# An antibody interface around a tryptophan of a Bacillus protein

A tryptophan on one strand of the Bacillus group-specific protein meets both chains of the starting antibody Fv. Acidic side chains and hydrophobic patches lie around it. Every complex described here is modelled, and every binding outcome is a prediction rather than a measurement.

Target sequence: MKLYFKDIHLGDISNANGDGFWMYGDINFTNNISDFKEFLNKMVDENNPSLDDVNPILLDENNWFVSKNDQLEGIGIPAVYFDSNEIEWRWR

Starting Fv: VH: EVKLQESGGGLVQPGGSMKLSCVASGFTFEYRALSWVRQSPEKGLEWVAEILRTGSSPATHYAESVKGKFIISRDDSKSRLYLQMNSLRAEDTGIYYCVLHFNLFRLSSYWGQGTSVTVSS VL: DIQLTQSPAFMAASPGEKVTITCSVSSSVNIKYLHWYQQKSETSPKPWIYGASNRESGVPVRFSGSGSGTSYSLTISSMEAEDAATYYCQQRYDYIQTFGGGTKLEIK

Predicted starting complex, target first:
């Protein structure tokens, strides 16, 4: 599986598992992740929970996808953990 | 600072109805998932329902024990979470907590103080 | 639903004693999604240990967690009076969350 924002490949997902709606796995990032890292860290930062200054295009769930056998499937905004290379998402 | 404050609890007879409210501040409410968790001496902590961020589909999920009788909802303009509880029974007695979720599967860091619901004849 | 069974339900410990609380899970869960809460009288549960072994901010280093699969534990290396509380395990491995029945820990 591969993580996308629009048509931008952000990483490769391995060891994917879950209950069919809620999913988790490990992620290896592409160089494209650098432009998204601040945003994705902010999404999971319990100490700085405000999203008022975030670019709205990043907050649009319709821009987030996981590819499965080269087919893009819509997801919610993923939870990404850079300190452990982990990802969690839900299907849309 | 994140704050969650529940209200609307009290005494109700079996078969009655009640609506709980949770006022939230200190985060961008419309983009966050929230849930209700209840606690009783007999059952301990029990997840009740969740509501995802505005625009999700499906937006809501329920514990089997409350499906069809409880309705979770949100009003983003007021930063409020609600729980409409119908057909109440003695086993619905407990303290009801409003819970903020930052993460899908990891620990929720923010709980309200709770509101007490007593269903008694 | 995944059932969580905590043991013991009640325990008392003297200052300085090692405390171990267990959480048995009815089917194997990923360690990342097994969590512990501390709850003191008349307060809401507080996040305490996440992902089986990671302390939340402000949790003393005398607390540790371990386990895998169906068996998990919370350990206090040296009991202090402030550690008296009820401890709950939780799983979020499937979307239906479940909690253990709790372990009430008192100071002798």
């Amino acid at each position: 599986m591969k993580l996308y924002f629009k048509d931008i490949h952000l990483g490769d997902i391995s060891n994917a598992n879950g209950d069919g709606f809620w999913m988790y796995g490990d992620i290896n990032f592409t160089n494209n992740i650098s432009d998204f890292k601040e945003f994705l860290n902010k999404m999971v930062d319990e100490n700085n929970p405000s999203l008022d200054d975030v670019n709205p295009i990043l907050l649009d769930e319709n821009n987030w996808f996981v590819s499965k056998n080269d087919q893009l499937e819509g997801i919610g905004i993923p939870a990404v953990y850079f300190d452990s290379n982990e990802i969690e998402w839900r299907w849309r | 600072e994140v704050k969650l404050q529940e209200s609307g609890g009290g005494l109700v007879q079996p078969g009655g109805s009640m609506k709980l409210s949770c006022v939230a501040s200190g985060f961008t409410f419309e983009y966050r998932a929230l849930s209700w968790v209840r606690q009783s001496p007999e059952k301990g902590l029990e997840w009740v329902a969740e509501i995802l961020r505005t625009g999700s589909s499906p937006a809501t999920h329920y514990a089997e024990s409350v499906k069809g009788k409880f309705i979770i909802s949100r009003d983003d303009s007021k930063s409020r979470l609600y729980l409409q509880m119908n057909s109440l029974r003695a086993e619905d007695t407990g303290i009801y907590y409003c819970v903020l979720h930052f993460n899908l599967f990891r620990l929720s860091s923010y709980w309200g103080q709770g509101t007490s619901v007593t269903v008694s004849s | 639903d995944i059932q969580l069974t905590q043991s013991p339900a009640f325990m008392a410990a003297s200052p300085g004693e090692k405390v171990t609380i267990t959480c048995s899970v009815s089917s194997s869960v990923n360690i990342k999604y097994l969590h512990w809460y501390q709850q003191k009288s008349e307060t809401s549960p507080k996040p305490w240990i996440y992902g089986a072994s990671n302390r939340e901010s402000g949790v003393p280093v005398r607390f540790s967690g371990s386990g895998s699969g169906t068996s998990y534990s919370l350990t206090i290396s040296s009991m202090e009076a402030e550690d008296a509380a009820t401890y709950y395990c939780q799983q979020r491995y499937d979307y239906i969350q479940t909690f253990g029945g709790g372990t009430k820990l008192e100071i002798k």

Numbering is sequential along each chain. HC and LC mark the antibody's heavy and light chains, and unmarked residues belong to the target. Each step is compared with the template, the best design up to that point.

## Trp22 and the adjoining loop

The first step examines leucine in place of HC Glu50 (CDR-H2) with arginine in place of LC Asp94 (CDR-L3). Predicted binding is enhanced, and the pair enters the template. HC position 50 only grazes Trp22 with either side chain. LC Asp94 scarcely reaches Asp19, whereas the arginine lies against both Asp19 and Trp22. Exchanging a like charge for an opposite one beside Asp19 plausibly helps, although the step does not separate the replacements.

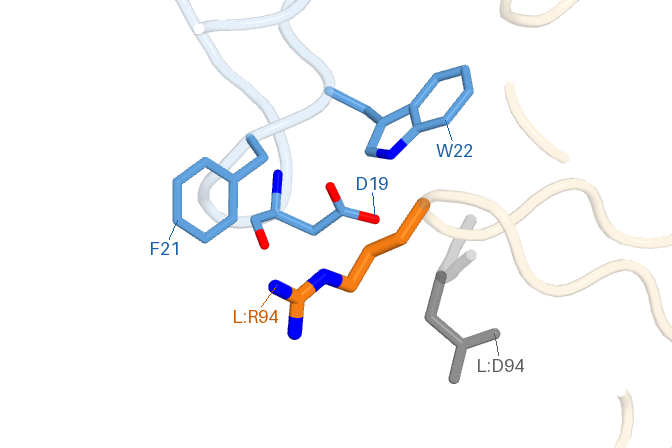
Arginine in place of LC Asp94 near Asp19, Phe21 and Trp22, with the old side chain gray, the new one orange and target residues blue. Dashes in these pictures mark polar contacts in a single prediction; the discussion ignores those that don't recur across predictions.

## The heavy-chain contacts from Pro49 to Arg90

With tyrosine in place of HC Ser56 (CDR-H2) and alanine in place of LC Glu56 (CDR-L2), the modelled hold on the target loosens. The serine hydrogen-bonds to Arg90, while the tyrosine bonds to and rests against both Arg90 and Glu61. LC position 56 has no steady contact in either form. These contacts do not explain the decline, and the template stands.

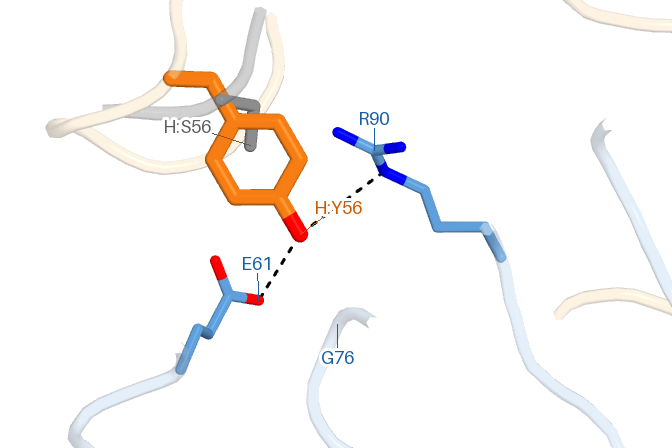
Tyrosine in place of HC Ser56, with Glu61, Gly76 and Arg90.

Methionine in place of HC Thr28 (CDR-H1), together with asparagine in place of HC Phe102 (CDR-H3), is predicted to be strongly destabilizing. No reliable pose emerges, so the new contacts are unknown. In the template, the threonine hydrogen-bonds to Asp52 and the Leu51 backbone, and the phenylalanine covers Asp45, Glu46 and Pro49. Losing either the hydroxyl or the ring could unsettle the grip on this loop.

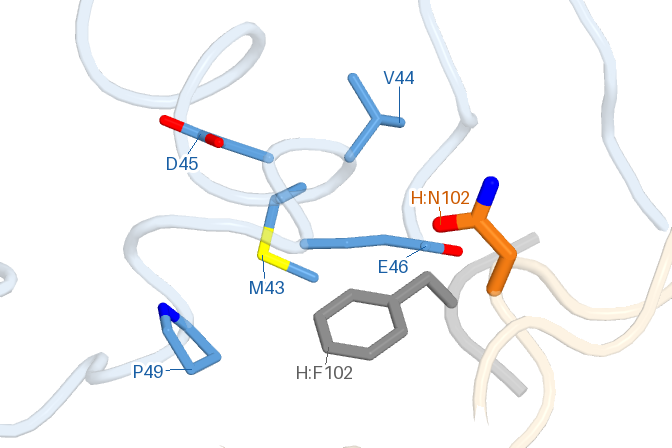
Asparagine in place of HC Phe102, laid onto the template's pose beside Val44, Asp45, Glu46 and Pro49.

If tyrosine in place of HC Ser56 is introduced alone, binding is expected to be much poorer. The ring lies against Glu61 and Arg90 and bonds to Glu61, but the serine's bond to Arg90 is gone. CDR-H3 loses packing against Met23, Glu88 and Trp89, suggesting that the bulk shifts the fit. LC Glu56 also comes near the like-charged Glu46, which may be why the earlier version with alanine there suffers less.

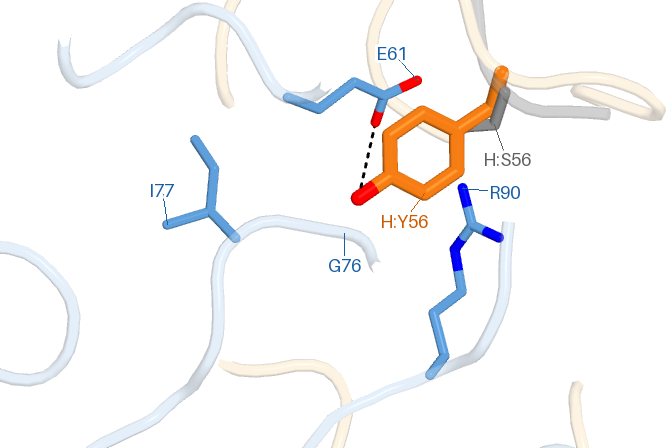
Tyrosine in place of HC Ser56, with Glu61, Gly76, Ile77 and Arg90.

## CDR-H3 and the neighboring CDR-H2

Modelled next, serine in place of HC Leu107 (CDR-H3) looks like an improvement in binding and joins the template. The leucine only brushes Glu46, and the serine has no steady target contact. The benefit therefore seems indirect. HC Phe105 now settles against Ala79, Trp89 and Arg90, while HC Leu104 leaves Glu88 and Trp89 and HC Ser56 loses its bond to Arg90. A smaller side chain may let the loop reseat itself.

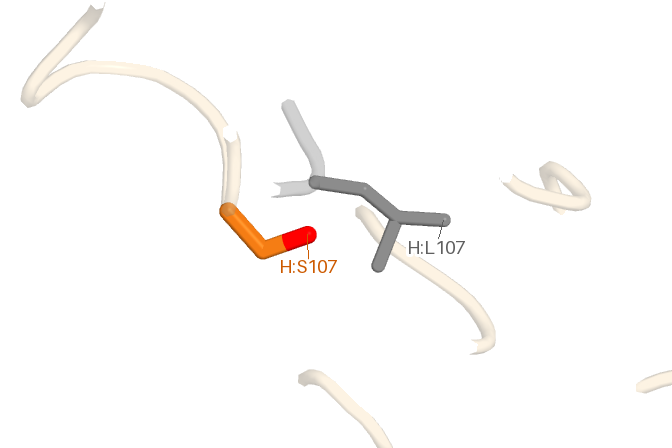
Serine in place of HC Leu107, with no target residue close enough to draw.

The next step tests serine in place of HC Leu104, in the same loop. Predicted binding is diminished, so the leucine stays. It rests on Trp22, whereas the serine only skims Val44, Ala79, Tyr81 and Glu88. HC Phe105 also leaves Ala79 and Arg90. A small polar group is probably a poor substitute for a hydrocarbon against the indole ring, despite new contacts elsewhere.

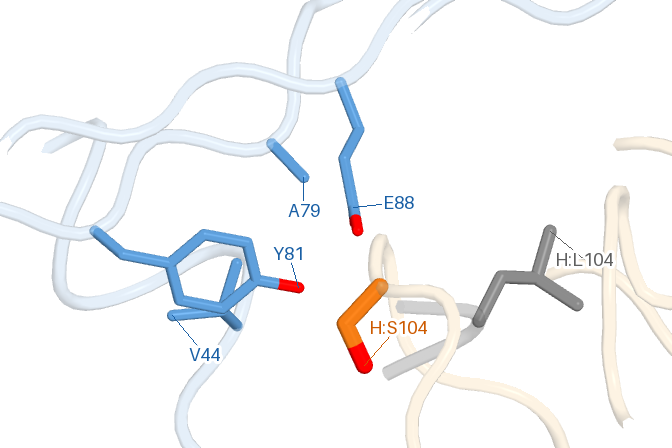
Serine in place of HC Leu104, with Val44, Ala79, Tyr81 and Glu88.

With serine in place of HC Thr54 (CDR-H2), the computed hold on the target stays about the same. Neither side chain engages the target steadily, so removing a methyl group appears to matter little. Some light-chain contacts shift, and the template keeps its threonine.

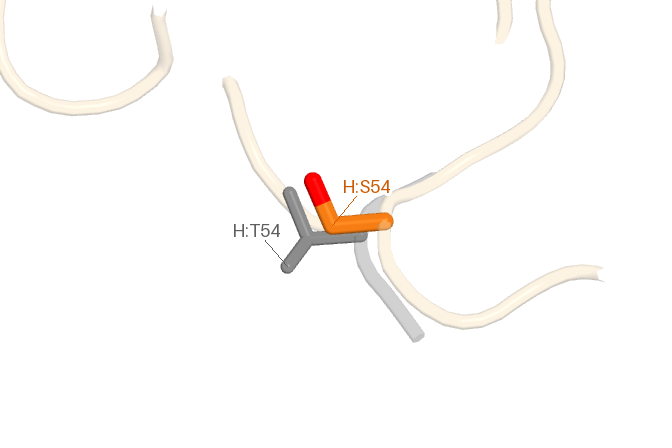
Serine in place of HC Thr54, with no target residue within drawing range.

Leucine in place of HC Asn103 (CDR-H3) is predicted to stabilize binding and is carried forward. The asparagine's hydrogen bond to Tyr81 gives way to nonpolar contact with Val44, on a target helix. HC Ser56 regains its bond to Arg90, and LC Asn30 engages Tyr24. Covering the valine may be worth more than a polar bond that must compete with water.

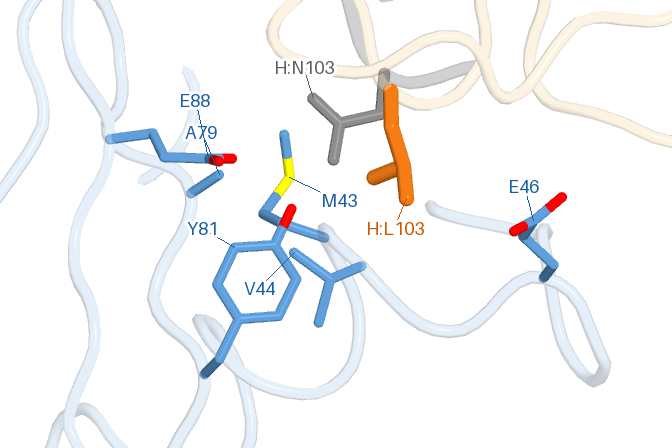
Leucine in place of HC Asn103, with Met43, Val44, Glu46, Ala79, Tyr81 and Glu88.

## The acidic flanks at Asp19 and Glu61

If methionine in place of HC Gly55 (CDR-H2) is combined with alanine in place of LC Tyr93 (CDR-L3), binding is expected to be far poorer. The glycine lies just within reach of Glu61, and the methionine finds no steady partner. The tyrosine rests against Asp19, which the alanine hardly reaches, and light-chain contacts with Gly18 disappear. Either the missing ring or lost glycine flexibility could be responsible, and neither replacement is kept.

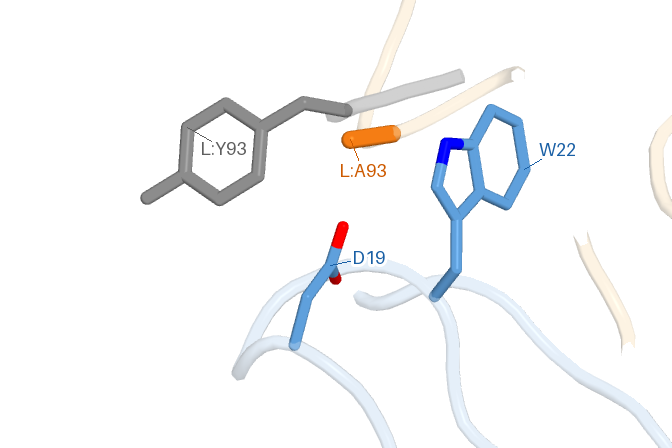
Alanine in place of LC Tyr93, with Asp19 and Trp22.

In the model, glutamate in place of LC Arg94 looks like a major setback for binding. The arginine residue makes backbone hydrogen bonds with Asp19 and Trp22 and lies against Phe21. Glutamate retains only the Phe21 contact, and HC Phe105 withdraws from Trp89 and Arg90. Repulsion from Asp19 is a likely cause, consistent with the earlier gain when aspartate leaves this position.

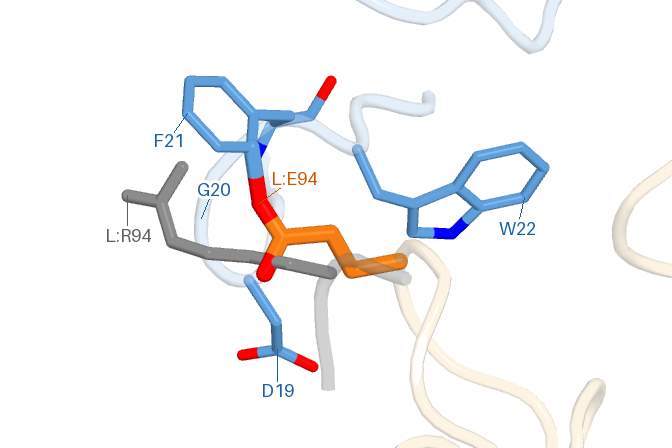
Glutamate in place of LC Arg94, with Asp19, Gly20, Phe21 and Trp22.

Tyrosine in place of HC Ser56 is now examined on the current template. Predicted binding is diminished. The serine here bonds to both Glu61 and Arg90, and the tyrosine preserves those bonds while adding packing. The light chain, however, loses contacts with Gly18 and Asp19. A local gain seems to cost fit across the interface, so the serine remains.

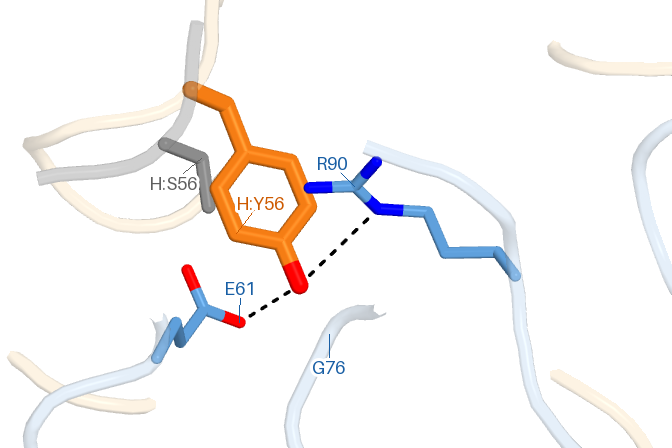
Tyrosine in place of HC Ser56 on the current template, with Glu61, Gly76 and Arg90.

## Polar contacts and aromatic side chains across the site

With isoleucine in place of HC Thr28, the predicted hold loosens sharply. The model yields no dependable pose. Isoleucine shares threonine's branched shape but lacks the hydroxyl that can bond to Asp52 and the Leu51 backbone. Methionine lacks it too, so both results suggest that this loop calls for a polar partner.

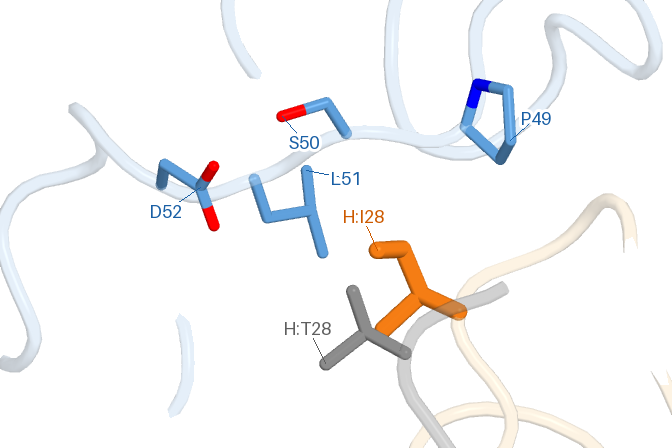
Isoleucine in place of HC Thr28, with Pro49, Ser50, Leu51 and Asp52.

Aspartate in place of HC Arg106 (CDR-H3) is computed to be severely destabilizing. Its pose is too uncertain to interpret. The template's arginine lies along Tyr81 and Glu88 and forms salt bridges with Glu86 and Glu88. A short acidic side chain would presumably forfeit that reach and turn attraction into repulsion.

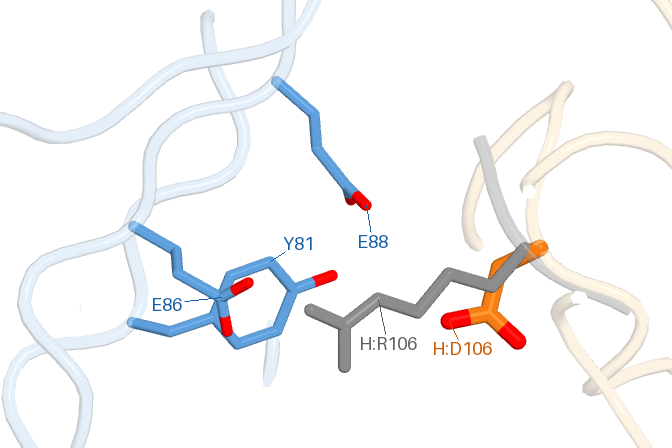
Aspartate in place of HC Arg106, laid onto the template's pose beside Tyr81, Glu86 and Glu88.

If tryptophan in place of HC Ser56 is introduced, binding is expected to be much weaker. The indole presses against Glu61 and Arg90 but keeps the serine's hydrogen bonding only with Glu61. The light chain loses contacts with Gly18 and Tyr24. As with tyrosine, a large ring here appears to disturb distant parts of the interface.

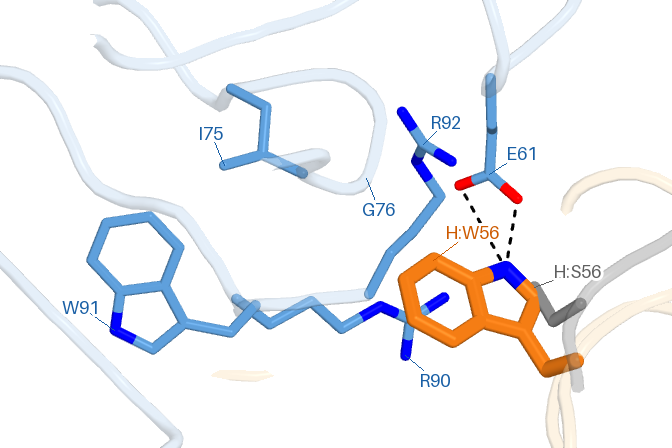
Tryptophan in place of HC Ser56, with Glu61, Gly76, Arg90, Trp91 and Arg92.

Modelled together, leucine in place of HC Phe102 and alanine in place of LC Tyr93 look unfavorable for binding, and the template stands. The leucine retains Glu46 and Pro49 but gives up the phenylalanine's contacts with Val44 and Asp45. The alanine again scarcely reaches Asp19, where the tyrosine rests. Both replacements shrink the contact surface, and their shares of the loss cannot be separated.

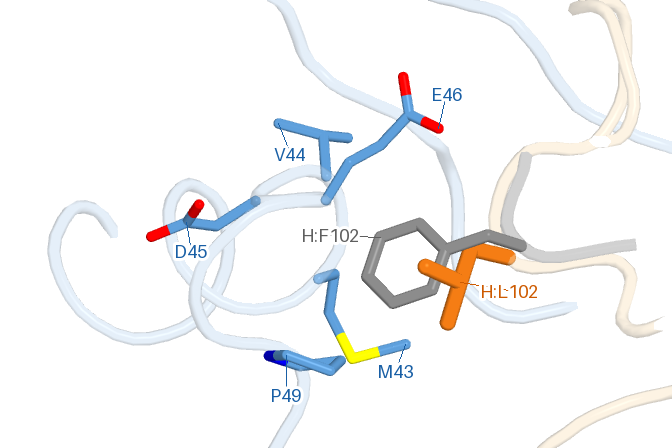
Leucine in place of HC Phe102, with Met43, Val44, Asp45, Glu46 and Pro49.

## The assembled interface

The best design carries HC Leu50, HC Leu103, HC Ser107 and LC Arg94. It is predicted to bind far better than the starting Fv, and its interface is modelled with confidence.

Final Fv: VH: EVKLQESGGGLVQPGGSMKLSCVASGFTFEYRALSWVRQSPEKGLEWVALILRTGSSPATHYAESVKGKFIISRDDSKSRLYLQMNSLRAEDTGIYYCVLHFLLFRSSSYWGQGTSVTVSS VL: DIQLTQSPAFMAASPGEKVTITCSVSSSVNIKYLHWYQQKSETSPKPWIYGASNRESGVPVRFSGSGSGTSYSLTISSMEAEDAATYYCQQRYRYIQTFGGGTKLEIK

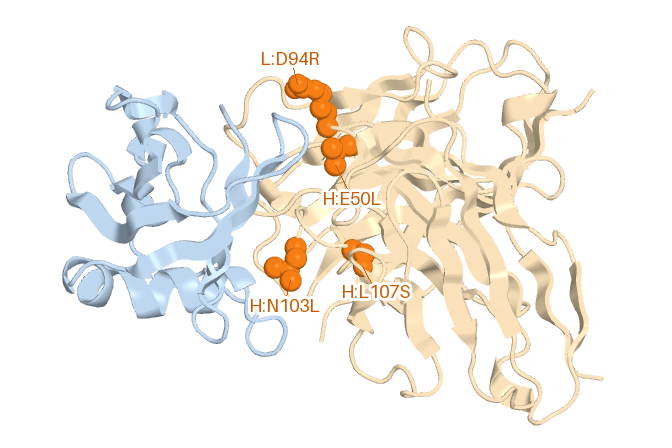
The final complex, with the target pale blue, the antibody pale orange and side chains that differ from the start shown as orange spheres.

The predictions favor a hydrophobic CDR-H3, with HC Leu103 on Val44, HC Leu104 on Trp22 and HC Phe105 spanning Trp22, Ala79 and Trp89. Small, polar HC Ser107 suits the position just beyond them. The aromatic rings of HC Phe102 and LC Tyr93 appear worth keeping, although each is only replaced as part of a pair.

Around this core, the models favor positive charge at HC position 106, facing Glu86 and Glu88, and at LC position 94, beside Asp19. They also favor small hydroxyl side chains: HC Thr28 for Leu51 and Asp52, and HC Ser56 for Glu61 and Arg90. They argue against acids at either arginine position, nonpolar replacements for HC Thr28, a small polar residue at HC position 104 and bulky rings at HC position 56, even where those rings add local contact.